Target, from the axonemal dynein heavy chain 6 of Mizuhopecten yessoensis: MDKVKKSDLVELKALNAPPQDVKEILAATMTLLGKENARDYRTAKRELGSSTFLKTLSTFDVDSVSVEAAKKANEYIQGITVESVRKVSGASVSMFCWVQDVISQTEQIVIDFRAT

Starting design, an 84-residue minibinder: SALRKAVIEAYQILEMMVPIAEGLEEAEIIKKYDPKKAKKMKSKLLELKFGYAKLLRKVFKENPGKKKEILELAKELKREIQSQ

A model of the two together, with the target as the first chain:
């Protein structure tokens, strides 16, 4: 599984007191989507309930992200790893990967070029 | 030609992105000893990284279907320059 699924959204929405890493991942997601009050968990909870949320993620235009939004999202997830996320919320792993993909889209190209 | 121009542009952008990536690695090391300095370094380097990433994607958008070819030719150009 590499995509955010509906079951992931249901599980995330059911959290009453999400762990800090989950809050940071959600704040990063809302920031990349350009939502107001991105750090407020209520913003994320409302968006997770939207019937179009999964389509929004899957059709997301990475070029719509400002440099400032990308920097901010990266700051929110700093220090978070797939392994650390899996330990606290398996449902958040796919969303964390989505965030990383949006902000690291050229990273493999640079790695390959550097190794040349 | 349009392809040659795209290859030169991609090469130049990637040459700038390599030291930025190296600086971000250095900032992670510095974070252990001087987290305020590391944060300042990271902020500037990420601004440059995301800016150059946008420029690179623009090259690909302006040359649809040519991304793989442009990248391979940019790597060949790097090899040629380094062999001189």
């Amino acid at each position: 599984m590499d995509k955010v699924k509906k079951s992931d959204l249901v599980e995330l929405k059911a959290l009453n007191a999400p762990p800090q890493d989950v809050k940071e991942i959600l704040a990063a997601t809302m920031t990349l989507l350009g939502k107001e009050n991105a750090r407020d968990y209520r913003t994320a909870k409302r968006e997770l309930g939207s019937s179009t949320f999964l389509k929004t993620l899957s059709t997301f235009d990475v070029d719509s992200v400002s440099v400032e939004a990308a920097k901010k999202a990266n700051e929110y997830i700093q220090g978070i790893t797939v392994e650390s996320v899996r330990k606290v919320s398996g449902a958040s792993v796919s969303m964390f990967c989505w965030v990383q993909d949006v902000i690291s889209q050229t990273e493999q190209i640079v790695i390959d070029f550097r190794a040349t | 030609s349009a392809l040659r121009k795209a290859v030169i542009e991609a090469y130049q952008i990637l040459e700038m992105m390599v030291p930025i990536a190296e600086g971000l690695e250095e900032a992670e090391i510095i974070k252990k000893y001087d987290p305020k300095k590391a944060k300042k370094m990271k902020s500037k380097l990420l601004e440059l990284k995301f800016g150059y990433a946008k420029l690179l994607r623009k090259v690909f958008k302006e040359n649809p279907g040519k991304k793989k070819e442009i990248l391979e030719l940019a790597k060949e150009l790097k090899r040629e320059i380094q062999s001189q």

The site is mostly helical. The binder's first helix lies against target Ile109, Val110, Phe113 and Arg114, and its third helix reaches the same region and target Thr116. Its second helix crosses a nonpolar patch around target Val67 and Ala70, flanked by the target's charged Asp63 and Lys71. All structures and outcomes here are computed rather than measured, with each comparison resting on how a structure prediction model rates the variant's interface.

## Round 1: Val18

Leucine in place of Val18 scores level with the starting design, which remains the current lead. Either side chain reaches from the first helix to target Phe113 and Arg114. Leucine's extra carbon finds no new partner, so valine appears to be large enough.

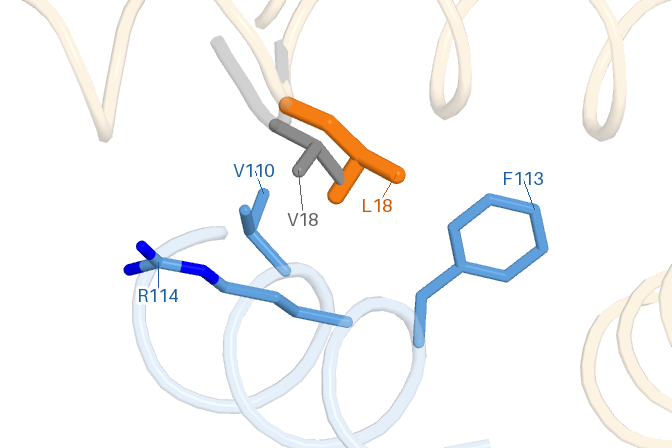
Leucine (orange) in place of Val18 (gray), with target Val110, Phe113 and Arg114 in blue. Here and below, any dashes link polar atoms that lie close in one sampled model; some don't hold up in repeat predictions, and the text doesn't count them.

## Round 2: Ser83

With alanine in place of Ser83, the design scores about the same, and serine stays. Neither residue makes lasting contact with the target from this end of the third helix. Binder Arg57 stops resting against target Gln105, at no evident cost.

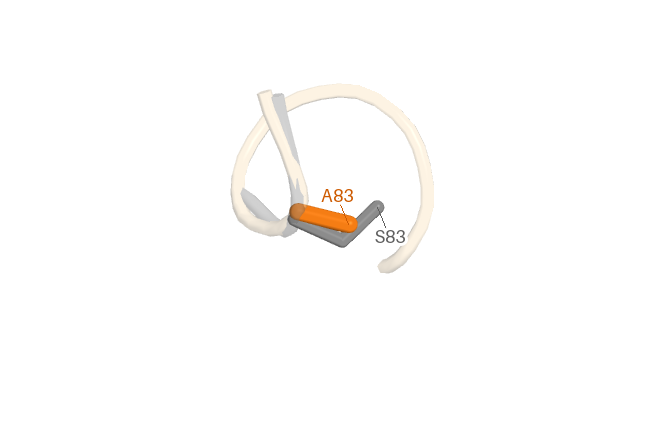
Alanine in place of Ser83, with no target residue close enough to draw.

## Round 3: Phe50

Isoleucine in place of Phe50 scores below the current lead and is dropped. From the second helix, the aromatic ring covers target Val67, Ala70, Lys71 and Ile103, whereas isoleucine reaches only Val67 and Ala70. Binder Arg57 also loses its packing against target Gln105. Both side chains are hydrophobic, so the likely problem is reduced reach.

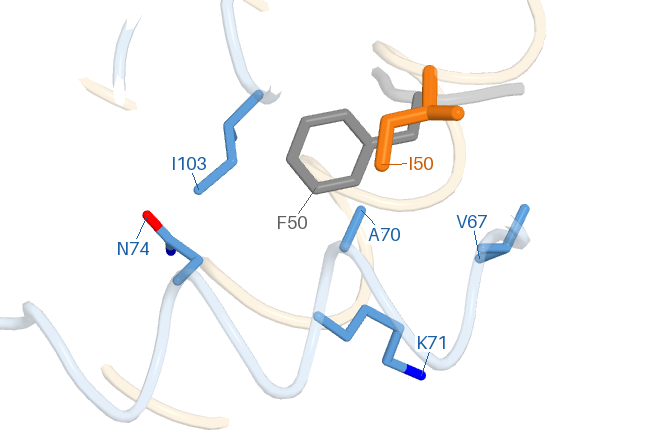
Isoleucine in place of Phe50, beside target Val67, Ala70, Lys71, Asn74 and Ile103.

## Round 4: Lys49

Glutamate in place of Lys49 scores below the current lead, so lysine is retained. This second-helix lysine only grazes target Glu107, and the glutamate only grazes target Thr106. Reversing the charge near Glu107 may turn a weak attraction into repulsion. Farther away, binder Leu14 loses target Val110 and binder Phe60 loses target Ile109.

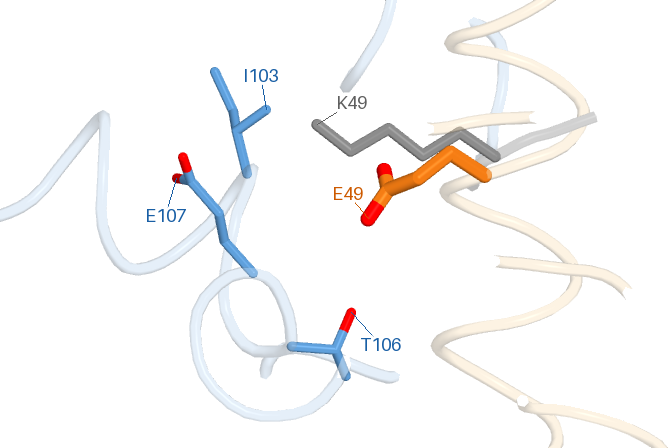
Glutamate in place of Lys49, near target Ile103, Thr106 and Glu107.

## Round 5: Glu15

Isoleucine in place of Glu15 scores on a par with the current lead and is not kept. Both residues lean on target Phe113 from the first helix. Glutamate's methylene groups may already supply what nonpolar contact is useful here.

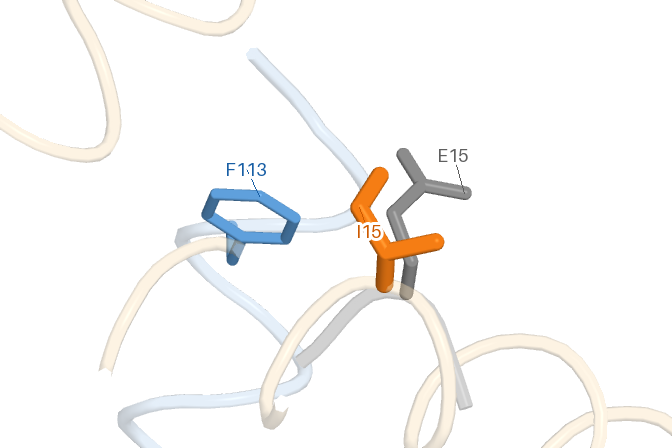
Isoleucine in place of Glu15, next to target Phe113.

## Round 6: Ile20

Valine in place of Ile20 scores above the current lead and is carried forward. Neither residue at this first-helix position steadily touches the target, but the interface shifts elsewhere. Binder Leu46 gains target Val67 and Lys71, and binder Phe50 gains target Ser66. Meanwhile binder Leu14 loses target Ile109 and Val110, and binder Glu22 loses its packing against target Arg114.

Removing a carbon may let the helices settle differently, favoring the second helix's fit, although no direct contact accounts for the gain.

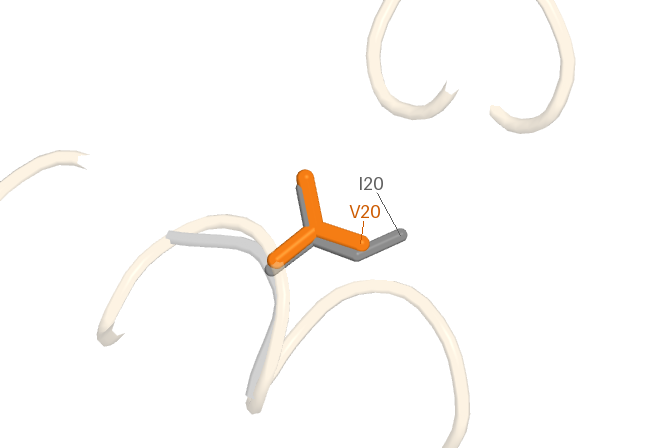
Valine in place of Ile20, with the old binder overlaid on the new pose and no target residue near enough to draw.

## Round 7: Arg57

Histidine in place of Arg57 scores far below the current lead and is discarded. This second-helix arginine lies against target Val62, forms a salt bridge with target Asp63 and hydrogen-bonds to target Gln105. Histidine touches target Val62, Asp63 and Thr106 but makes neither polar interaction, probably because it is shorter and mostly uncharged.

Binder Leu46 also loses target Val67 and Lys71, and binder Phe50 loses target Val65. New contacts, such as binder Met17 with target Thr106, do not compensate.

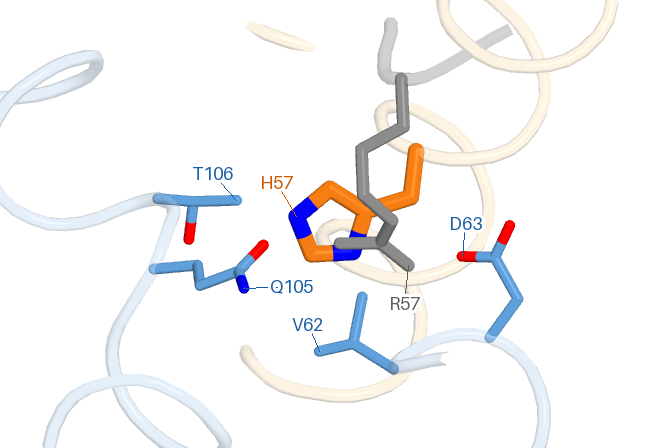
Histidine in place of Arg57, among target Val62, Asp63, Gln105 and Thr106.

## Round 8: Ser43

With aspartate in place of Ser43, the design scores above the current lead and takes over, now carrying both Val20 and Asp43. This second-helix serine hydrogen-bonds to target Lys71 in the starting design but has no stable partner by this round. Aspartate forms a salt bridge with that lysine. No other contacts change, making the charge pair the likely source of the gain.

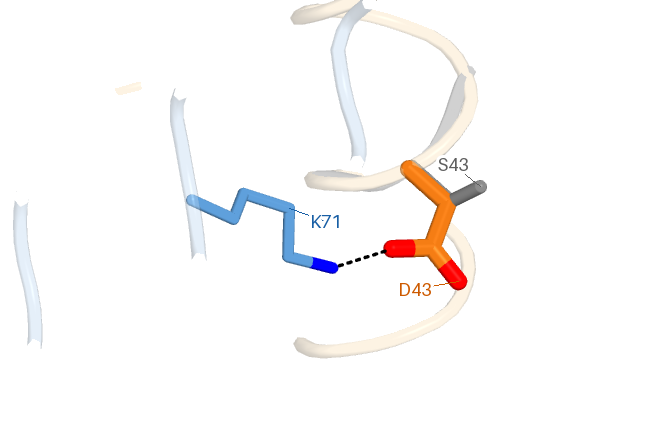
Aspartate in place of Ser43, with target Lys71.

## Round 9: Phe50

Leucine in place of Phe50 scores far below the current lead, so phenylalanine stays. The ring now spans target Val65, Ser66, Val67, Ala70 and Gln105, of which leucine retains only Val67. Together with the isoleucine result, this suggests that the patch suits a broad, flat ring better than a smaller branched side chain.

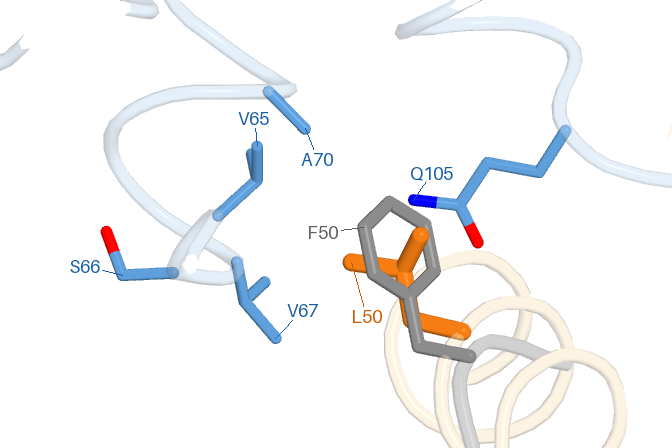
Leucine in place of Phe50, facing target Val65, Ser66, Val67, Ala70 and Gln105.

## Round 10: Leu14

The variant with phenylalanine in place of Leu14 scores far below the current lead and is set aside. Locally, the ring keeps leucine's contact with target Phe113 and adds target Ile109. However, binder Asp43 loses its salt bridge to target Lys71, and binder Phe50 loses target Val65 and Ser66. Extra bulk on the first helix may lever the second out of position.

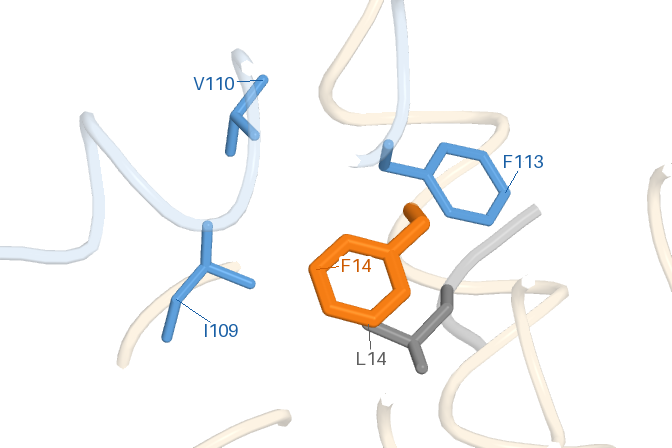
Phenylalanine in place of Leu14, beside target Ile109, Val110 and Phe113.

## Round 11: Phe60

Tyrosine in place of Phe60 scores far below the current lead and is not adopted. Either ring merely brushes target Ile109 from the second helix, so local contacts do not explain the drop. The first helix gains contacts, while binder Leu46 loses target Val67 and binder Phe50 loses target Val65 and Ser66. Perhaps the added hydroxyl disturbs the binder's own packing.

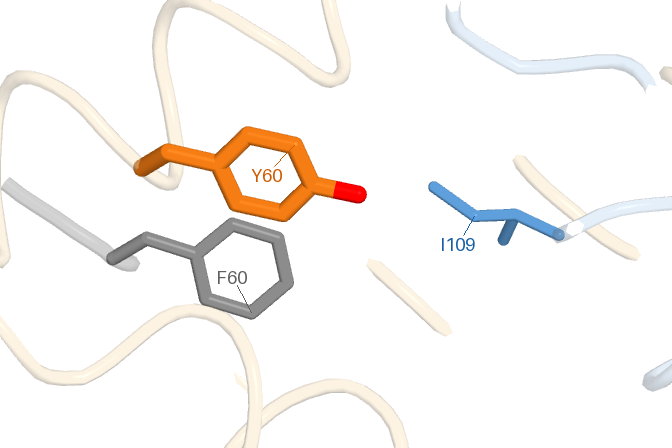
Tyrosine in place of Phe60, near target Ile109.

## Round 12: Glu47

Putting leucine in place of Glu47 gives a design that scores far below the current lead, so glutamate remains. Glutamate rests against target Val67, while leucine sits on target Lys71. Its second-helix neighbors shift too: binder Leu46 loses target Val67, and binder Phe50 trades target Val65 and Ser66 for Lys71. Binder Asp43 presses against that lysine but also nears the like-charged target Glu75. The altered seating and this repulsion could both contribute.

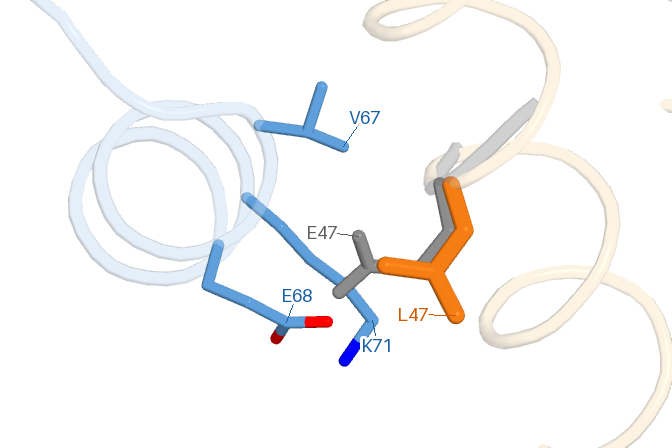
Leucine in place of Glu47, with target Val67, Glu68 and Lys71 and the old binder overlaid on the new pose.

## Round 13: Ala21

Phenylalanine in place of Ala21 scores far below the current lead and is rejected. Alanine hardly reaches target Val110 and Arg114, whereas the ring lies against target Glu107 and Val110, and other first-helix residues gain contacts. Yet binder Asp43, Leu46 and Phe50 lose their respective links to target Lys71, Val67 and Val65. As at binder position 14, added bulk seems to buy local contact at the second helix's expense.

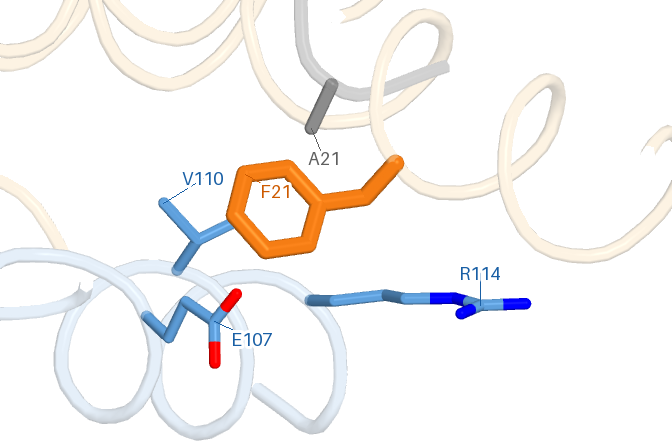
Phenylalanine in place of Ala21, with target Glu107, Val110 and Arg114.

## Round 14: Arg79

Tyrosine in place of Arg79 scores about even with the current lead, which stands. Arginine touches target Thr116 from the third helix, and tyrosine has no lasting target contact. That peripheral interaction therefore seems to contribute little.

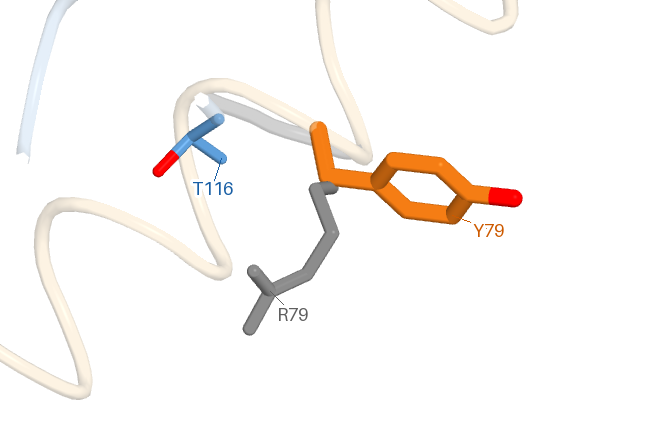
Tyrosine in place of Arg79, near target Thr116.

## Round 15: Glu15

Methionine in place of Glu15 scores much the same as the current lead, and the mutation is not kept. Like glutamate and isoleucine, methionine contacts target Phe113. The position appears to tolerate charged and nonpolar side chains alike.

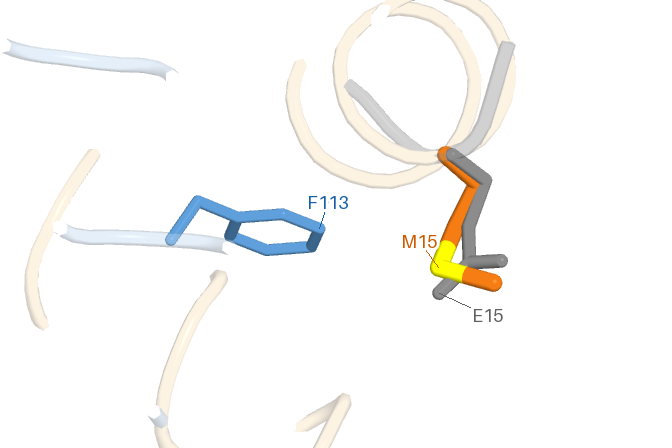
Methionine in place of Glu15, next to target Phe113.

## Round 16: Val7

With isoleucine in place of Val7, the design scores level with the current lead, so valine stays. Neither residue engages the target from this early part of the first helix, and the binder apparently accommodates the extra carbon.

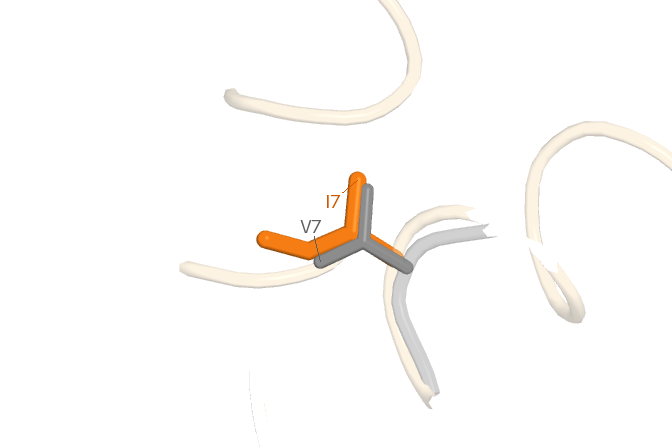
Isoleucine in place of Val7, with no target residue within drawing range.

## The resulting design and what the target wants

The best design has valine in place of Ile20 and aspartate in place of Ser43. It scores far above the starting design, and its interface is predicted with confidence.

Final sequence: SALRKAVIEAYQILEMMVPVAEGLEEAEIIKKYDPKKAKKMKDKLLELKFGYAKLLRKVFKENPGKKKEILELAKELKREIQSQ

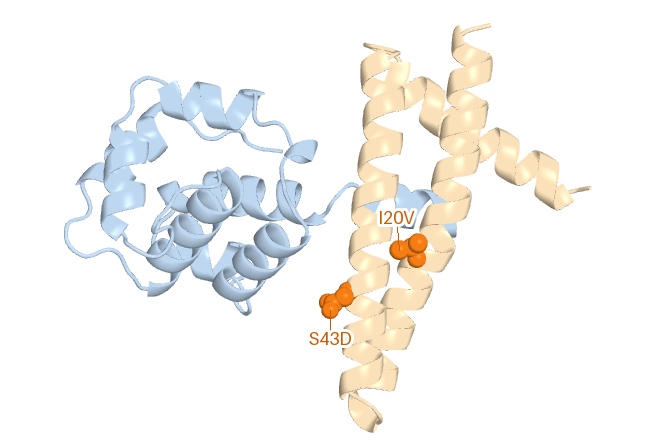
The final complex, with the target pale blue, the binder pale orange, and binder Val20 and Asp43 as orange spheres.

The predictions favor a second helix seated on the target's Val65 to Lys71 stretch, with a broad aromatic ring at binder position 50 and nonpolar support from Leu46. Complementary charges surround that patch: binder Asp43 pairs with target Lys71, binder Lys49 with target Glu107, and binder Arg57 and Lys61 with target Asp63. Binder position 57 appears to need a long, positive side chain that can also hydrogen-bond to target Gln105.

On the first helix, the favored design covers target Val110 and Phe113 with binder Tyr11, Leu14, Met17 and Val18, and offers the acidic Glu22 and Glu25 to target Arg114. Binder Leu56 and Leu71 cover target Ile109, while binder Lys78 hydrogen-bonds to the backbone at the target's end. Binder positions 7, 15, 18, 79 and 83 are indifferent to the mutations tried, whereas valine is preferred to isoleucine at 20 despite having no steady target contact.

In the binder, the predictions argue against smaller aliphatic residues at 50, histidine at 57, glutamate at 49, leucine at 47, tyrosine at 60 and phenylalanine at 14 or 21. Above all, they favor preserving the second helix's fit over adding contacts elsewhere.